Mutating a nanobody against an enamine/imine deaminase

Our target was an enamine/imine deaminase from the Terrabacteria group: MTIIKTLKAPKAIGPYSQGILVKDTLYVSGQLPVELETGVKIDDVYAATLKSLAYILEIVKAAGMVKENICKCTVYLKDLGDFATMNKAYSHFFGDHKPARAAFEVSKLPKDVVVEIDCIAVK

Our starting binder was this nanobody, numbered sequentially along its chain: QLQLVESGGGLVQAGGSLRLSCTASGSTFLMGWFRQGPGKEREFVAVIRVSDGSTYYVDSVKGRFTISRDNAKNTLYLQMNSLKSEDTAVYYCAAIASSSDSVFSYWGKGTRVTVSS

Structure prediction before any mutation:
């Protein structure tokens, strides 16, 4: 299995990798919508969703894959009332590509962010 | 090489209207407007997906601002109505050039909007 890293997404600062590649399957850790330079969280749900998905794509590209290789996303929301706004950003990001998805509200997210997203990608 | 050029900023009284324009030199996937008020961080305002015209607005401008695009002129617009003093900012046009990109990487130089009482 291969550890996937990129400087274009937040560094792994704990006991995890940004991504782990096993044969043709990439597992991408949950991505928080924080600015790379400052670590400041993005509070607008639309912008935050795009940022988390952008980091996912950078890790996917670091593994030699493309957006269309993303086959499953899990979306963790601070407030399920934000679902429609998250879904708009998600739709704008993916275009015609439609990964399998779960989305649900959680009691708390790291750094009190509004959204976190992880994914699985397959060649 | 995508270049974005804004115009249409100016001084306007509260309650007034302005229309901003942004001409793009090439293909775009998502286009949007951001703004930076005095002493504030740059903030998101509105976005349009080029392929189907799907839009999103931040709550503070919903019902007052309309984002639109003229495909023939490759021009993005922001119609700003019922302007308030808190709308005073430099407004930036921004774009994601293709579906393979992940961030707004292309920015105009900005156009200044000042709303006076």
């Amino acid at each position: 299995m291969t550890i996937i890293k990129t400087l274009k997404a937040p560094k792994a600062i704990g006991p995890y990798s940004q991504g782990i590649l096993v044969k043709d399957t990439l597992y991408v850790s949950g991505q928080l919508p924080v600015e790379l330079e400052t670590g400041v969280k993005i509070d607008d749900v639309y912008a935050a969703t795009l940022k988390s998905l952008a980091y996912i794509l950078e890790i996917v590209k670091a593994a030699g894959m493309v957006k269309e290789n993303i086959c499953k996303c899990t979306v963790y929301l601070k407030d399920l009332g934000d679902f429609a706004t998250m879904n708009k950003a998600y739709s704008h990001f993916f275009g015609d590509h439609k990964p399998a998805r779960a989305a649900f509200e959680v009691s708390k997210l790291p750094k009190d962010v509004v959204v976190e997203i992880d994914c699985i990608a397959v060649k | 090489q995508l270049q974005l050029v804004e115009s249409g900023g100016g001084l306007v009284q509260a309650g007034g209207s302005l229309r901003l324009s942004c001409t793009a030199s090439g293909s775009t996937f998502l286009m949007g407007w951001f703004r930076q008020g005095p002493g504030k961080e740059r903030e998101f305002v509105a976005v349009i997906r080029v392929s189907d015209g799907s839009t999103y607005y931040v709550d503070s401008v919903k019902g007052r601002f309309t984002i639109s695009r003229d495909n023939a002129k490759n021009t993005l617009y922001l119609q700003m109505n019922s302007l308030k003093s808190e709308d005073t900012a430099v407004y930036y046009c921004a774009a994601i050039a293709s579906s393979s990109d992940s961030v707004f990487s292309y920015w105009g130089k900005g156009t200044r909007v000042t709303v006076s009482s």

The structures here were computed, and every statement about binding was inferred from them rather than measured.

We began with two binder mutations, F29→Y and S105→K, which together were predicted to improve binding. F29 had only grazed target H92 and F93, whereas tyrosine, with its added hydroxyl, hydrogen-bonded to the H92 backbone. Position 105 had no consistent contact either way, and binder S102 lost a hydrogen bond to target E58. The new bond may have helped, but neither mutation was tested alone. This variant became the current lead.

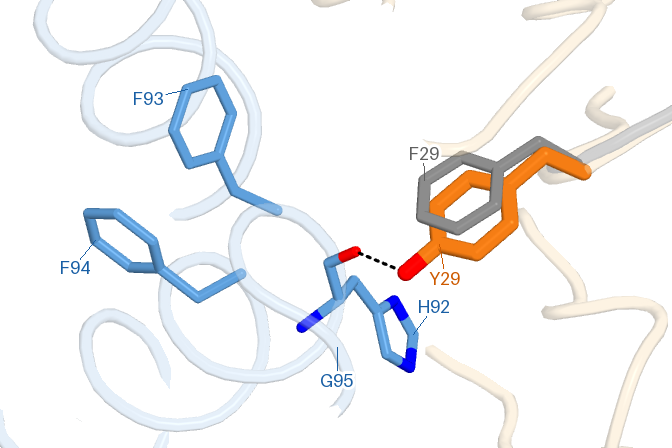
F29→Y beside target H92, F93, F94 and G95, with the old side chain gray, the new one orange and target residues blue. In every panel, a dashed line is a polar contact in that particular model; the description keeps to bonds found in a majority of the models.

Next came S99→V with D101→Q, and predicted binding was essentially unchanged. Binder position 99 kept its hydrogen bond to target K67, made through the backbone, which valine could supply just as well. Q101 added a backbone bond to the same lysine, while binder S54 lost its bond to target K88. Neither mutation was kept.

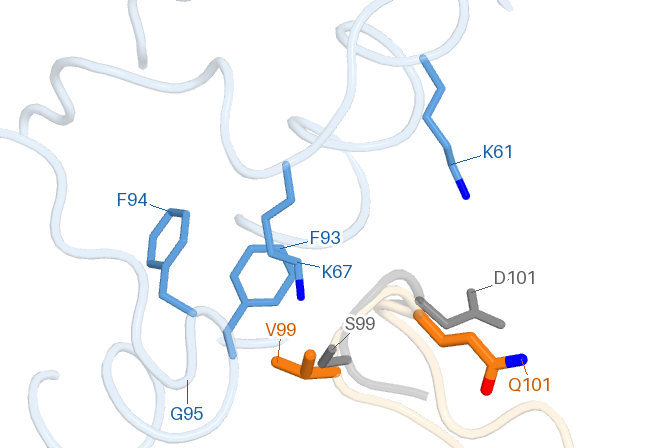
S99→V and D101→Q near target K61, K67 and F93 to G95.

Combining S100→P with S102→R was predicted to impair binding severely. Binder S100 had brushed target L57 and K61, and S102 had nestled against A54, L57 and F93. The variant could not be placed reliably on the target. Proline may have restricted the loop, or arginine may have been too large.

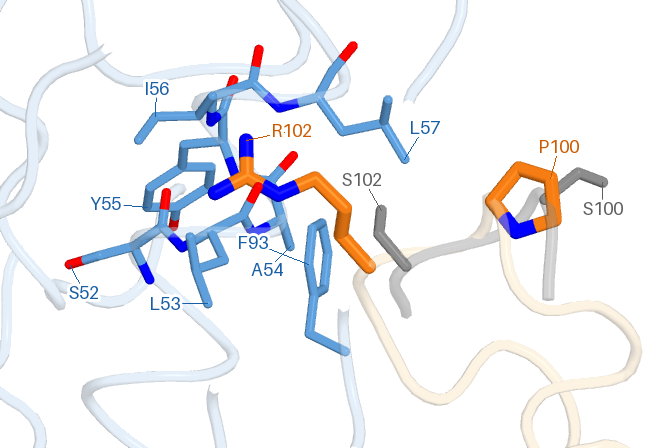
S100→P and S102→R, overlaid on the earlier design's pose, with target S52 to L57 and F93.

For Y56→D, the prediction was greatly impaired binding. The binder's tyrosine had done two jobs, hydrogen-bonding to target D44 and resting against Y46 and T85. With aspartate, no trustworthy complex emerged, plausibly because the ring was gone and a negative charge would face D44.

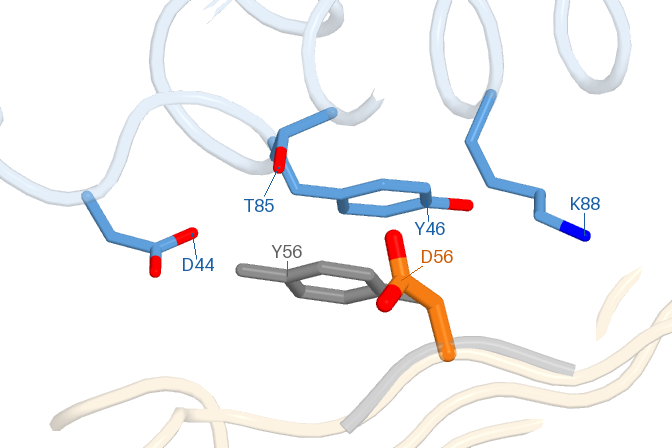
Y56→D, overlaid on the earlier design's pose, with target D44, Y46, T85 and K88.

S102→E was predicted to impair binding sharply. Where the binder's serine had fitted against target A54, L57 and F93, glutamate left the placement uncertain. A longer, charged side chain probably suited this close, largely nonpolar patch poorly.

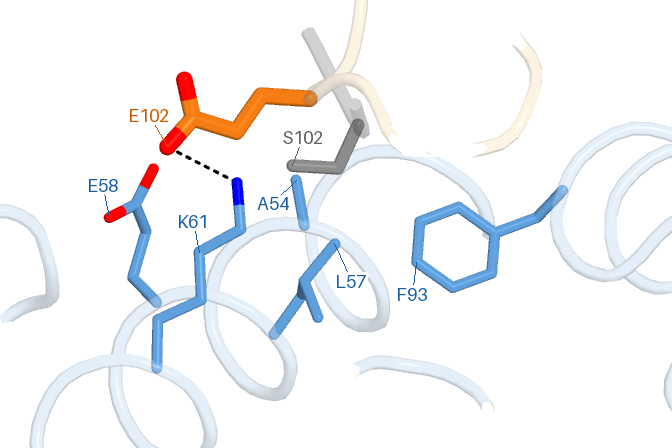
S102→E with target A54, L57, E58, K61 and F93.

A variant carrying S54→Y and T55→Q had its predicted binding badly impaired. Binder S54 had hydrogen-bonded to target K88 and H92, a helical turn apart, and the T55 backbone had also bonded to K88. No dependable arrangement was found afterward. Crowding by tyrosine was one possible cause, though the two mutations' effects could not be separated.

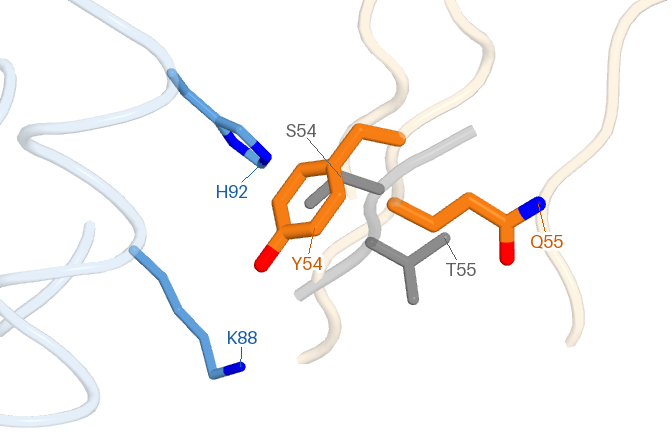
S54→Y and T55→Q beside target K88 and H92.

Then came I96→Y, which was predicted to improve binding substantially. The isoleucine had made no lasting contact, and even tyrosine only skimmed target L50 and F93. Elsewhere, however, hydrogen bonds appeared from binder Y29 to the target G95 backbone, from the binder S100 backbone to target K61, and from binder S102 to target E58. Binder S54 lost its bond to target K88, and S102 its packing against F93. The ring may therefore have acted indirectly, by settling the surrounding loops. This variant took over as the current lead.

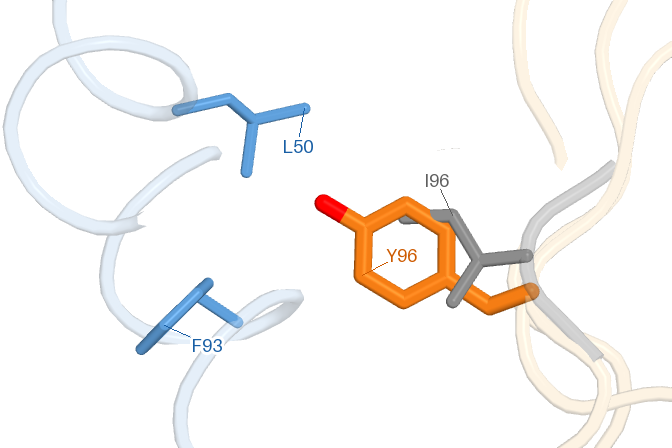
I96→Y with target L50 and F93.

S51→K made no appreciable difference to predicted binding. The binder's serine had lacked a regular partner, and lysine formed a salt bridge with target D96. Perhaps the cost of shedding water and ordering a flexible side chain offset that attraction. The current lead stayed as it was.

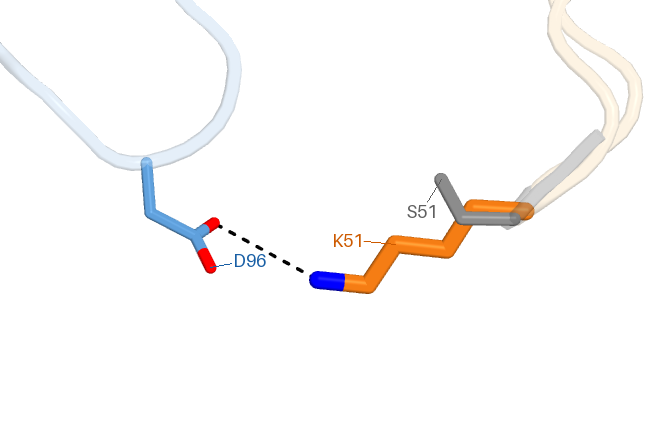
S51→K beside target D96.

With F104→G, binding was predicted to be heavily impaired. The phenylalanine had only lightly met target L50; glycine made no stable contact, and the binder sat differently on the target. So light a contact hardly explained the loss, although the ring may have supported the loop's shape.

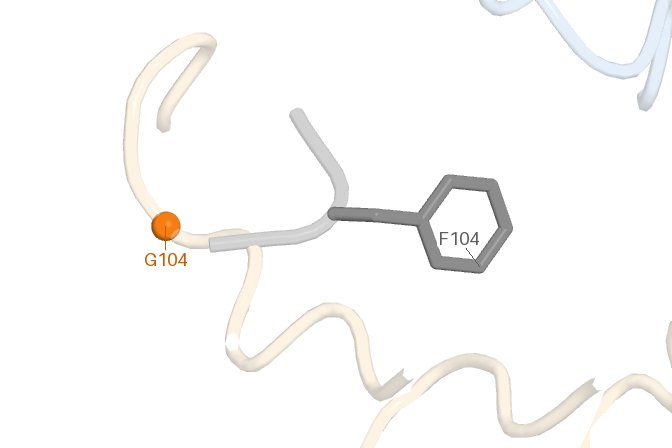
F104→G, with the old binder overlaid on the new pose.

The mutation S102→L was predicted to impair binding greatly. In the current lead, this serine lay against target A54, L57 and E58 and hydrogen-bonded to E58 and K61. Leucine, larger and lacking a hydroxyl, gave no reliable complex, suggesting that nonpolar character was not enough here.

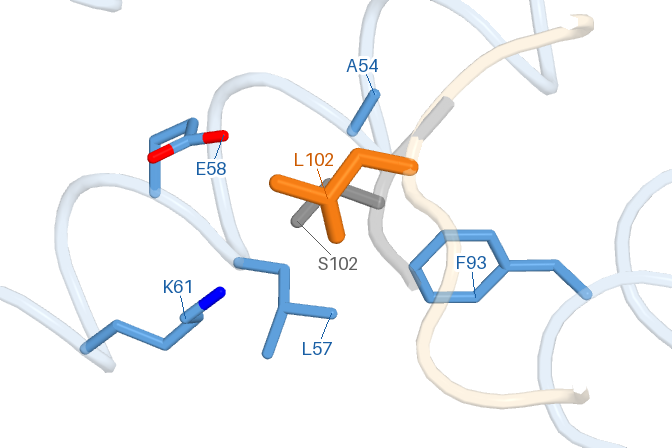
S102→L with target A54, L57, E58, K61 and F93.

Pairing S100→W with S102→M severely impaired predicted binding. Both binder serines had hydrogen-bonded to target K61, S100 through its backbone, and the variant's position on the target was unresolved. Either large side chain might have disturbed the loop's approach to that helix.

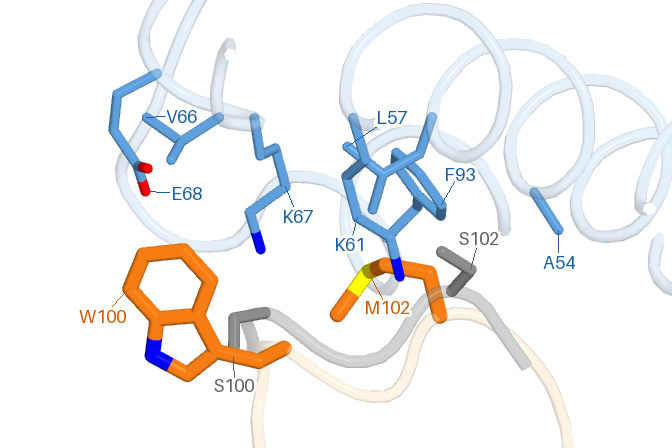
S100→W and S102→M near target A54, L57, K61, K67 and F93.

For S102→W, a large impairment of binding was predicted. No convincing arrangement replaced the serine's contacts with target A54, L57, E58 and K61. There was presumably too little room for tryptophan's double ring.

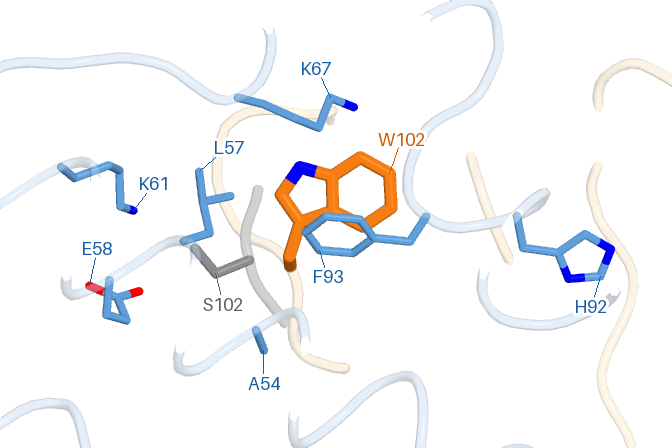
S102→W with target A54, L57, E58, K61, K67, H92 and F93.

We then came to S102→V, which was predicted to impair binding strongly. Valine still lay against target A54, L57, E58 and K61, but the hydrogen bonds to E58 and K61 disappeared, as did the bond from the binder S100 backbone to K61. Packing alone seemed insufficient. Taken together, the replacements at this position pointed to a need for both small size and a hydroxyl.

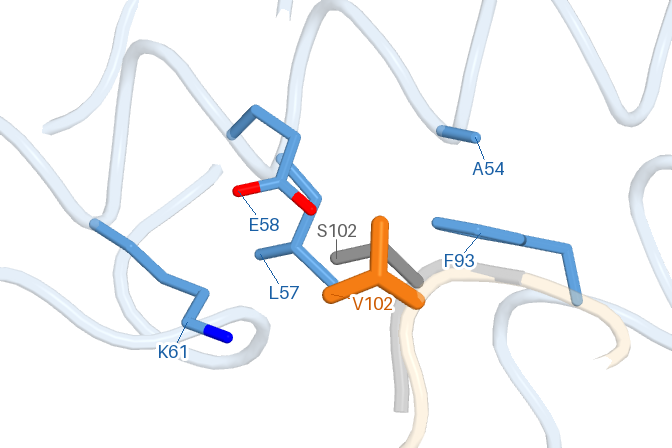
S102→V with target A54, L57, E58, K61 and F93.

Binding of the S54→I variant was predicted to be greatly impaired. The binder's serine had both touched and hydrogen-bonded to target H92, and with isoleucine the complex could not be modelled with confidence. As with the earlier variant containing tyrosine here, extra bulk may have disrupted a close polar contact.

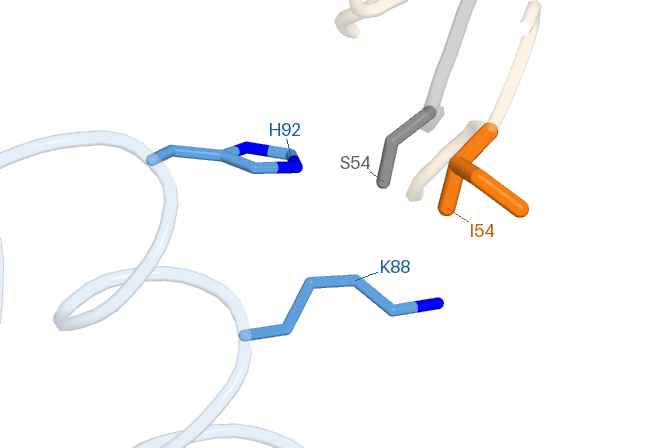
S54→I beside target K88 and H92.

V47→R brought a steep predicted impairment of binding. This valine, in the nanobody's framework, had rested against the ring of target Y46. Arginine yielded no dependable placement, probably because a long, charged side chain was a poor substitute at a compact hydrophobic contact.

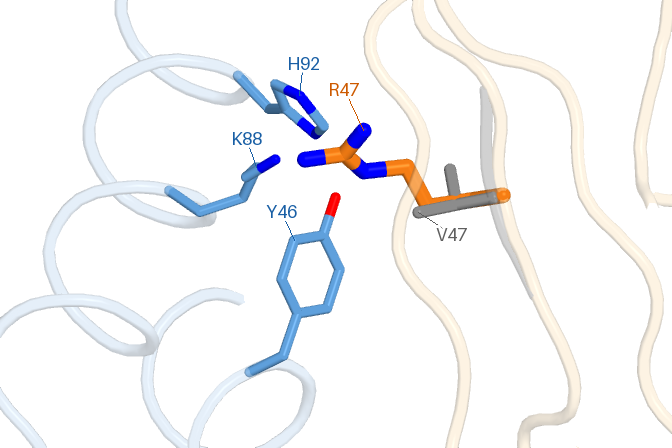
V47→R, overlaid on the earlier design's pose, with target Y46, K88 and H92.

The mutation V103→G was predicted to improve binding. Valine and glycine both made only glancing contact with target A54, so the changes lay elsewhere. Binder Y56 gained packing against target K88, binder V58 against target D44, and binder F104 against target L50. Binder R49 lost one hydrogen bond to target S91 but retained the one to its backbone. Glycine's small size or flexibility may have let the binder settle more closely. This became the current lead.

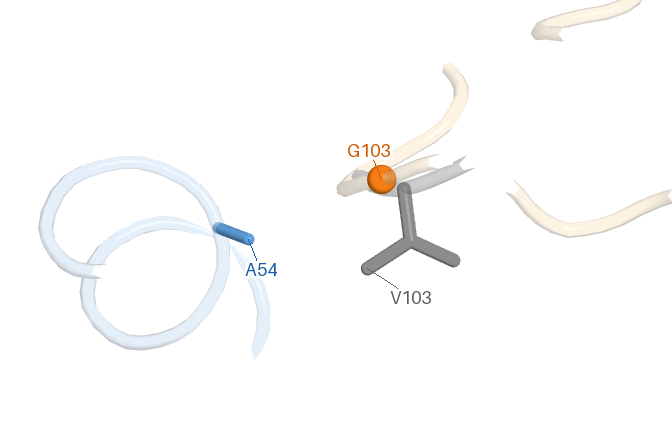
V103→G beside target A54.

T55→D with S99→M left predicted binding about where it had been. Both binder positions kept their backbone hydrogen bonds, to target K88 and K67 respectively. Binder Y29 and R49 lost their bonds to the backbones of target G95 and S91, and binder Y56 no longer leaned on K88. The contacts did not explain why these losses cost so little. The mutations were not carried forward.

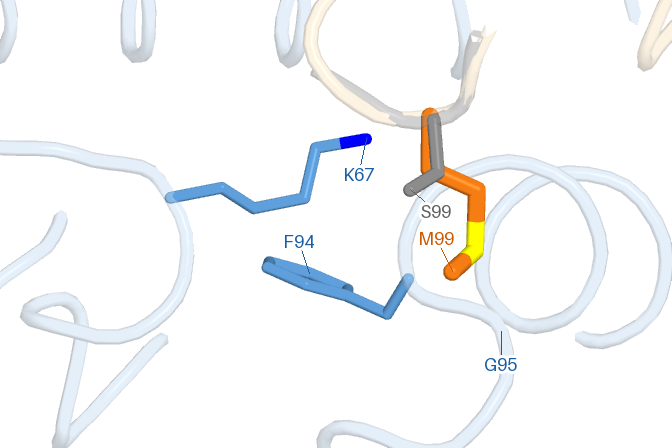
S99→M with target K67, F94 and G95.

The best design overall carried F29→Y, I96→Y, V103→G and S105→K, which together were predicted to improve binding greatly over the start, with a confidently modelled interface. Its sequence was: QLQLVESGGGLVQAGGSLRLSCTASGSTYLMGWFRQGPGKEREFVAVIRVSDGSTYYVDSVKGRFTISRDNAKNTLYLQMNSLKSEDTAVYYCAAYASSSDSGFKYWGKGTRVTVSS

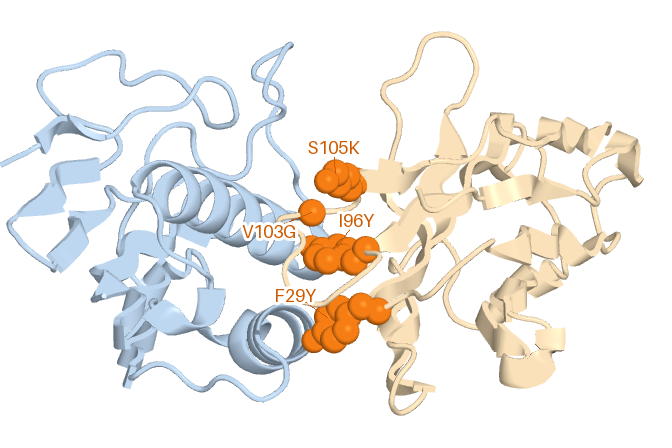
The final complex, with the target pale blue, the binder pale orange and side chains differing from the start as orange spheres.

So what did this target want from a binder? The predictions favored small, hydroxyl-bearing residues close against its helices: binder S102 at target E58 and K61, and binder S54 at target H92. Around target Y46, they favored aromatic or hydrophobic side chains, supplied by binder F44, V47 and Y56, with Y56 also bonding to target D44. Near target L50, they preferred binder Y96 and F104, with glycine at 103. Binder Y29 reached the target backbone at H92 and G95, though its benefit was seen only alongside K105. Binder positions 55, 99 and 100 bonded through their backbones, and 99 in particular tolerated other side chains. The predictions argued against enlarging binder 54 or 102, putting a charge at 47 or 56, and removing the ring at 104.